The starting design is a 67-residue minibinder that lays its second and third helices against an AraC family transcriptional regulator from bacteria. All structures and effects described here are predictions, with no binding measurements behind them.

Target sequence: MREGGHRFERVRDYLHDNYMHPVTLDELARVASLSPWHFQRQFKAHFHVTPHQMLMAIRLWRAKAFLTLGMPAADVAAATGLTDQSHLTRAFTHRYGITPVRYQKQVYPR

Starting binder sequence: MSKADELVKKAEKLMGPGKRKALQPMVKNFRRTGNAEHFEKQVELDFKSYSPEVQKLLKELIEEYKK

On the binder's helix 2, Pro25 rests on the target's Met71, Asp75 and Ala79, Met26 touches target Phe66, and Lys28 forms a salt bridge with target Asp75. On helix 3, Gln42 and Leu45 cover the target's hydrophobic patch of Ala65, Phe66 and Leu69. They are flanked by binder His38, against target Tyr108, and binder Asp46, which engages target Tyr19 and Arg62. Each mutant is built on, and compared with, the best design so far, called the reference.

The first mutant, p.His38Asp, is predicted to be a better binder than the starting design. The histidine packs against target Leu69 and Tyr108 and hydrogen-bonds to the Leu69 backbone. Aspartate hydrogen-bonds to Tyr108 instead, while binder Gln42 takes over the backbone bond and binder Leu45 adds contact with target Arg62 and Leu69. Replacing the ring may let helix 3 settle more closely. This mutant becomes the reference.

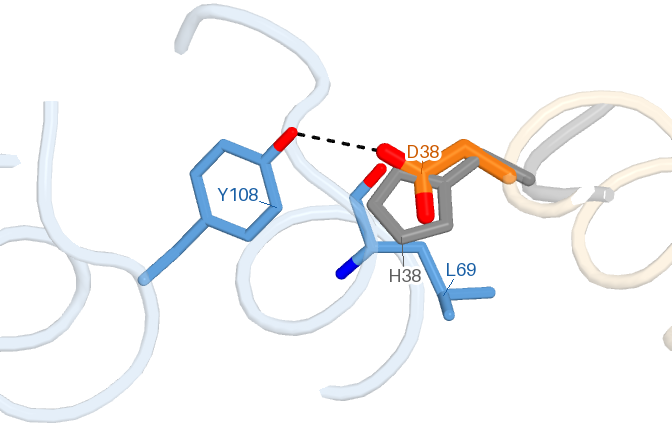
The p.His38Asp site with target Leu69 and Tyr108, showing the old side chain in gray, the new one in orange and target residues in blue. Throughout, dashed lines are the polar contacts of just the one model drawn; the discussion ignores those that don't recur across predictions.

For p.Gly18Trp, the model expects binding to fall. The glycine, in helix 2, only grazes target Met20 and His21. Tryptophan lies against target His21 and Pro22, but binder Lys19 loses target Met20 and binder Leu45 loses target Arg62. The bulky ring seems to buy local contact at the expense of the wider fit, and it is not kept.

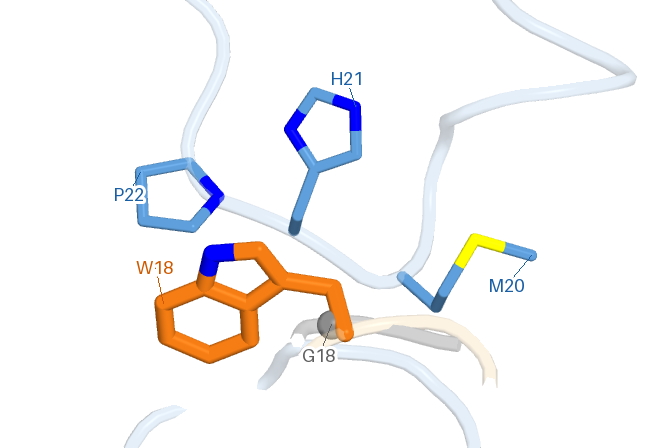
The p.Gly18Trp site with target Met20, His21 and Pro22.

The binder bearing p.Pro25Leu/p.Met26Ile/p.Asn29His is predicted to underperform the reference by a wide margin. In the reference, these helix 2 positions face the target's Phe66 and the stretch from Leu69 to Ala79, with binder Asn29 just brushing the loop around Gly70. The mutant cannot be placed reliably on the target, so there are no new contacts to show which mutation is responsible. The set is discarded.

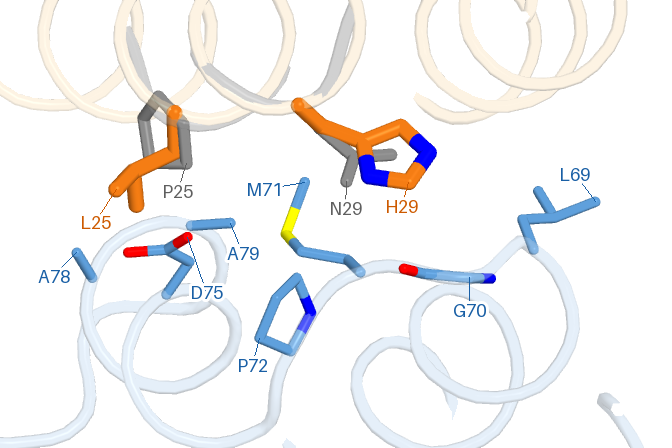
The p.Pro25Leu and p.Asn29His sites, overlaid on the earlier design's pose, with target Leu69 to Pro72, Asp75, Ala78 and Ala79.

With p.Pro25Leu alone, the binder is expected to grip the target more tightly. Leucine keeps proline's contacts with target Asp75 and Ala79 and trades Met71 for Ala78. Binder Ala22 slips away from target Met20 and Ala79, and binder Leu45 from target Leu69. Leucine probably covers the small target alanines better, and it also restores the backbone NH that proline denies a helix. It is carried forward, and evidently does not by itself explain the preceding result.

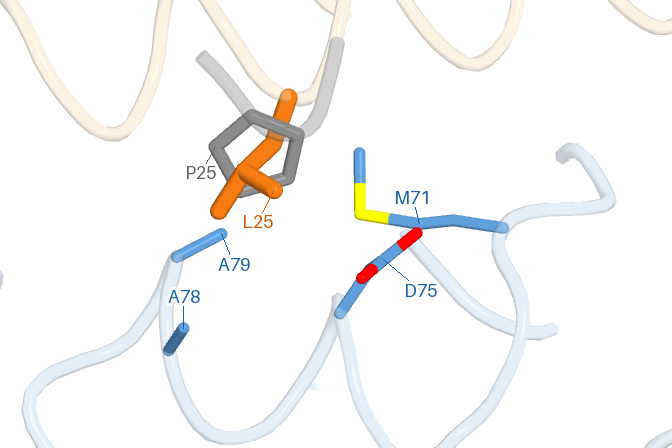
The p.Pro25Leu site with target Met71, Asp75, Ala78 and Ala79.

The combination p.Asn29Val/p.Arg32Ile/p.Lys48Glu is a large predicted loss for binding. In the reference, binder Asn29 touches target Met71, and binder Arg32 hydrogen-bonds to the backbone of target Gly70 while lying against Pro72. Binder Lys48 has no lasting partner on the target. Isoleucine cannot make arginine's hydrogen bond, and beta-branched residues tend to suit helices less well. With no trustworthy model of this complex, however, these remain only possible causes, and the reference stands.

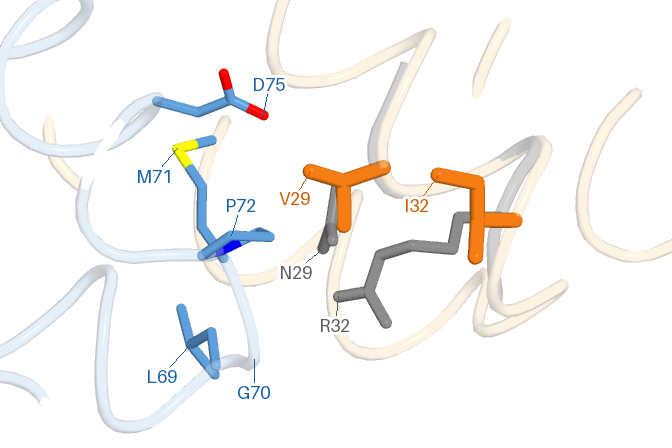
The p.Asn29Val and p.Arg32Ile sites, overlaid on the earlier design's pose, with target Leu69 to Pro72 and Asp75.

The p.Ala22Met mutation is thought to leave the binder better able to bind the target. Alanine at this helix 2 position now scarcely reaches target Ala79. Methionine extends to target Tyr19, Met20 and Phe66, and binder Leu45 regains target Leu69. The long, flexible side chain appears to fill space that alanine leaves empty, and it joins the reference.

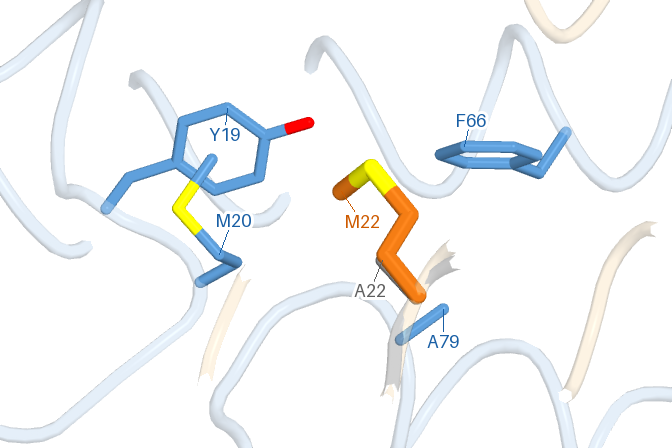
The p.Ala22Met site with target Tyr19, Met20, Phe66 and Ala79.

The p.Met26Ile mutant is predicted to be about as good a binder as the reference. Either side chain rests on target Phe66, though with isoleucine the binder's Met22 loses target Tyr19. Methionine stays. Since both p.Pro25Leu and p.Met26Ile are tolerated singly, suspicion for their earlier triple mutant shifts to p.Asn29His or to the combination itself.

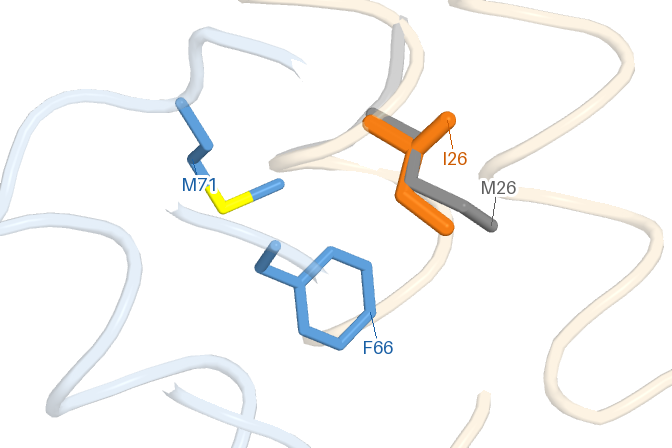
The p.Met26Ile site with target Phe66 and Met71.

For p.Asn35Phe/p.Gln42Met/p.Asp46Asn, the model expects binding to rise. In the loop before helix 3, asparagine hardly meets target Tyr108, whereas phenylalanine packs against target Arg110. Binder Met42 gives up glutamine's bond to the target Leu69 backbone but adds Met71 to its contacts with Phe66 and Leu69, a fitting nonpolar setting. Binder Asn46 keeps the hydrogen bond to target Tyr19 without the salt bridge to Arg62, and binder Ser49 gains a hydrogen bond to target Asp17. No single mutation can be credited, and all three go forward.

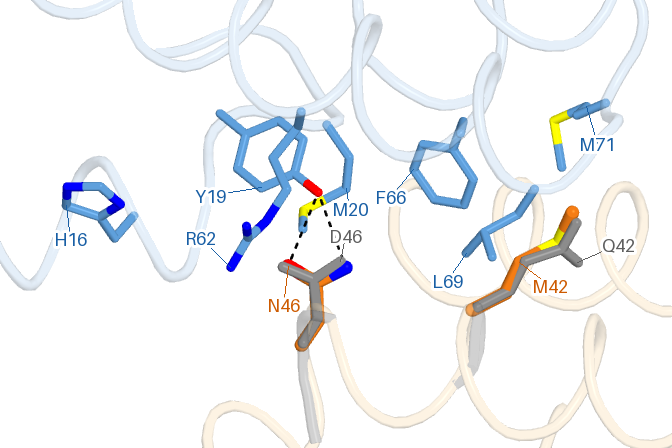
The p.Asp46Asn and p.Gln42Met sites with target residues including Tyr19, Arg62, Phe66, Leu69 and Met71.

In the predictions, the binder bearing p.Asp38Asn performs much like the reference. Aspartate by now pairs with target Arg110 as well as Tyr108. Asparagine exchanges these for a hydrogen bond to the target Leu69 backbone, and the bond from binder Ser49 to target Asp17 lapses. A negative charge therefore seems dispensable here, although aspartate is retained.

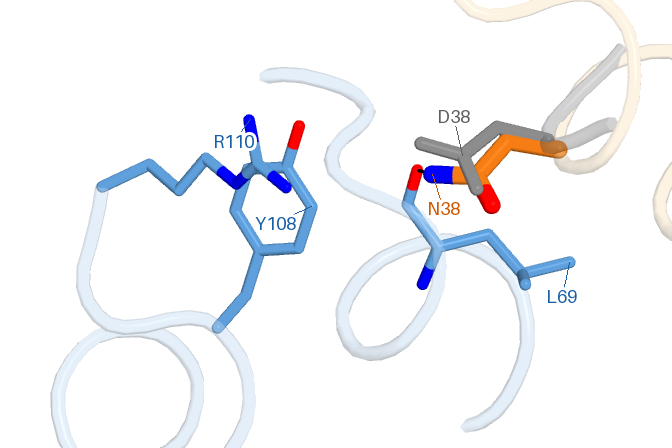
The p.Asp38Asn site with target Leu69, Tyr108 and Arg110.

The p.Gly18Glu form is modelled as gripping the target less tightly. Glutamate leans on target His21, but binder Leu25, Lys28 and Leu45 lose packing against target Met71, Asp75 and Arg62, respectively. Two very different side chains have now disturbed distant contacts from this position, suggesting that the fit leaves little room here. Glycine remains.

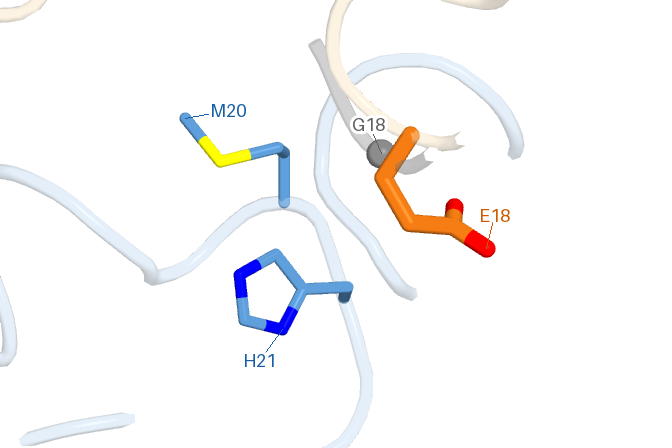
The p.Gly18Glu site with target Met20 and His21.

The p.Leu45Met mutation is computed to be roughly binding-neutral. Like leucine, methionine lies against target Arg62, Ala65 and Phe66, and the binder's backbone still hydrogen-bonds to Arg62. Only the contact between binder Met22 and target Tyr19 drops out. The patch apparently accepts either nonpolar side chain, and leucine is kept.

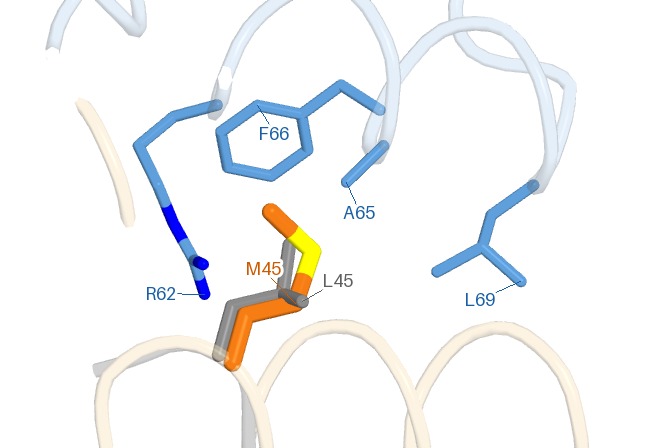
The p.Leu45Met site with target Arg62, Ala65, Phe66 and Leu69.

The p.Met26Phe/p.Leu45His/p.Ser49Glu set is expected to leave the binder far less able to bind. Binder Phe26 adds target Met71, while binder His45 picks up target Trp61 and leaves Phe66. Binder Glu49 replaces serine's hydrogen bond to target Asp17 with a salt bridge to Arg62. Binder Lys19 swaps its bond to the target Asp17 backbone for a salt bridge, and binder Asn46 bonds to target Arg62. Meanwhile binder Met22 comes away from target Tyr19 and Phe66. The new polar links may not repay the lost cover over Phe66, though the mutations cannot be judged separately. None is adopted.

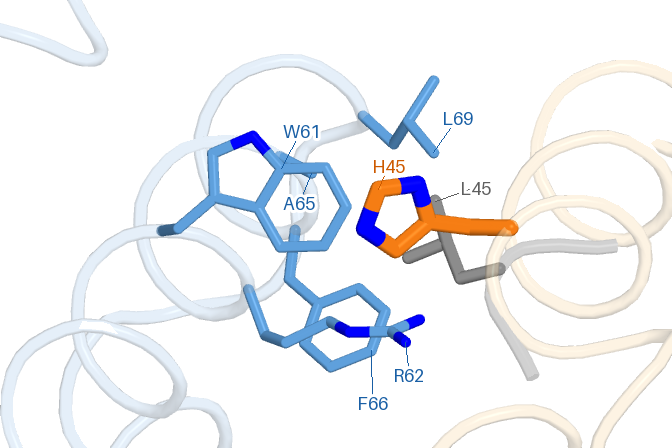
The p.Leu45His site with target Trp61, Arg62, Ala65, Phe66 and Leu69.

The p.Asp38Glu mutant is predicted to bind about as well as the reference. Glutamate preserves the hydrogen bond to target Tyr108 and the salt bridge to Arg110, and its longer chain also rests on Tyr108. Binder Leu25 loses target Met71. Aspartate stays, at a position that seems content with several polar side chains.

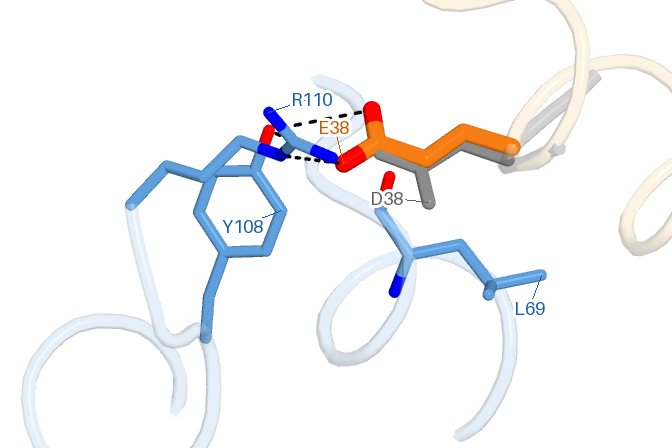
The p.Asp38Glu site with target Leu69, Tyr108 and Arg110.

For p.Phe35Leu, the model expects binding to hold. Leucine lacks the ring's contact with target Arg110 and only skims Tyr108. Binder Asp38 also loses its salt bridge to target Arg110, and binder Leu25 its contact with target Met71. Phenylalanine is kept, but the Arg110 interactions appear to contribute little.

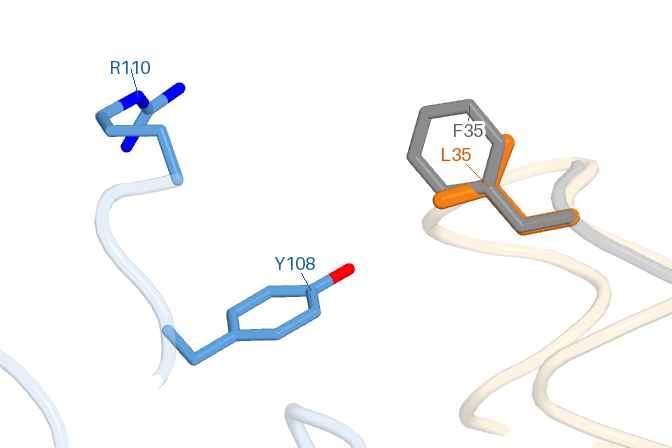
The p.Phe35Leu site with target Tyr108 and Arg110.

The binder bearing p.Asn46Lys is predicted to underperform the reference. Asparagine packs and hydrogen-bonds with target Tyr19, whereas lysine makes only glancing contacts and brings a positive charge near target Arg62. Binder Lys19, Leu25 and Leu45 also lose contacts with target Asp17, Met71 and Arg62, respectively. A short hydrogen-bonding side chain probably suits this spot better, and asparagine remains.

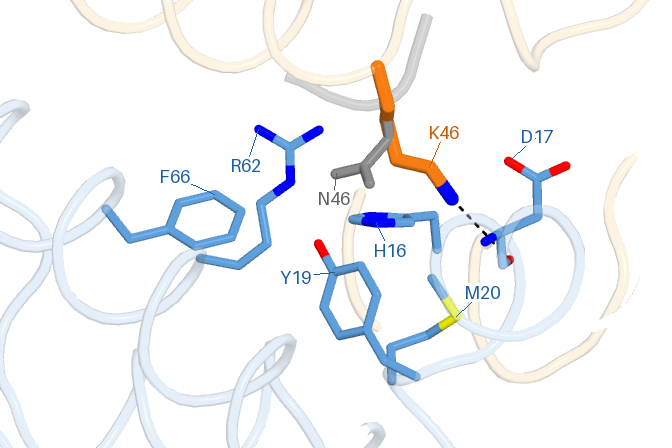
The p.Asn46Lys site with target His16, Asp17, Tyr19, Met20, Arg62 and Phe66.

The p.Leu25Phe/p.Met42Phe/p.Leu45Asp form is expected to grip the target far less tightly. The original side chains together cover much of the target's nonpolar surface, from Ala65 and Phe66 to Ala79, and the mutant yields no dependable binding arrangement. The larger rings could crowd the interface, and aspartate would put a charge against the hydrophobic patch, but neither explanation is tested alone. The reference is unchanged.

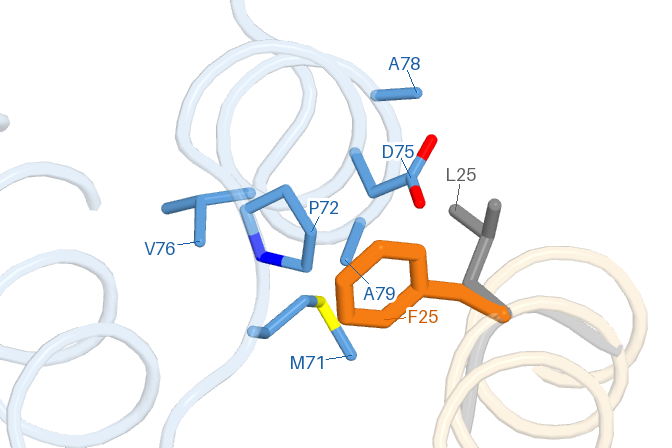
The p.Leu25Phe site, overlaid on the earlier design's pose, with target Met71, Pro72, Asp75, Val76, Ala78 and Ala79.

The p.Met22Gln mutation is predicted to be about neutral for binding. Glutamine still packs against target Met20 and Phe66, adds Ala79, and hydrogen-bonds to Tyr19 and the Ala79 backbone. Binder Asn46 gains a bond to target Arg62 as binder Ser49 loses its bond to target Asp17. Reach seems to matter more here than strict hydrophobicity. Methionine is retained.

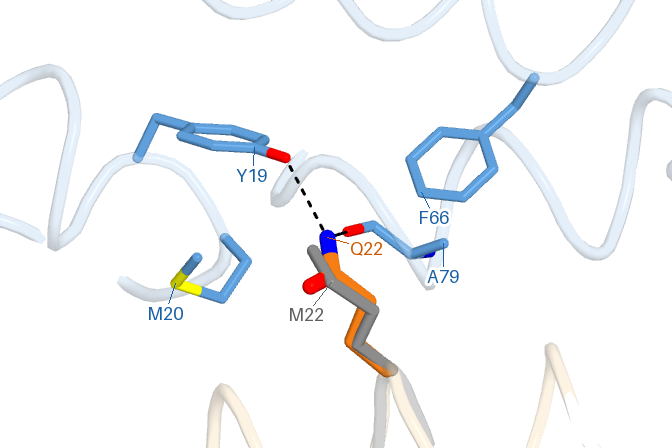
The p.Met22Gln site with target Tyr19, Met20, Phe66 and Ala79.

The best design overall is p.Ala22Met/p.Pro25Leu/p.Asn35Phe/p.His38Asp/p.Gln42Met/p.Asp46Asn. It is predicted to bind far better than the starting design, through a confidently modelled interface.

Final binder sequence: MSKADELVKKAEKLMGPGKRKMLQLMVKNFRRTGFAEDFEKMVELNFKSYSPEVQKLLKELIEEYKK

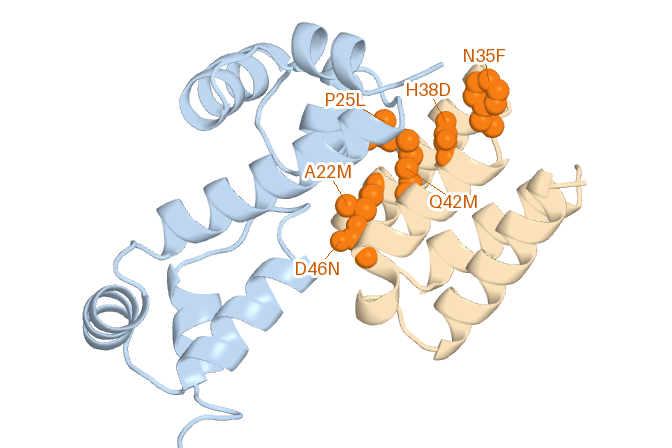
The final complex, with the target in pale blue, the binder in pale orange and side chains that differ from the start as orange spheres.

For this target, the predictions favor a binder that covers Phe66, Leu69 and the surface around Ala79 with medium-sized, mostly nonpolar side chains. That means methionine or glutamine at binder position 22, leucine at 25, methionine or isoleucine at 26, and leucine or methionine at 45. Methionine also fits at 42, though its benefit is not isolated. At the edges, they favor aspartate, glutamate or asparagine at 38 and a short polar partner for target Tyr19 at 46, while 35 accepts phenylalanine or leucine. Binder Lys28 and Arg32 supply polar links to target Asp75 and Gly70 in the best design. The predictions disfavor replacing binder Gly18 with a large side chain or placing lysine at 46. They also counsel caution over changing 29 and 32 or making 45 polar, although those changes are seen only in combinations.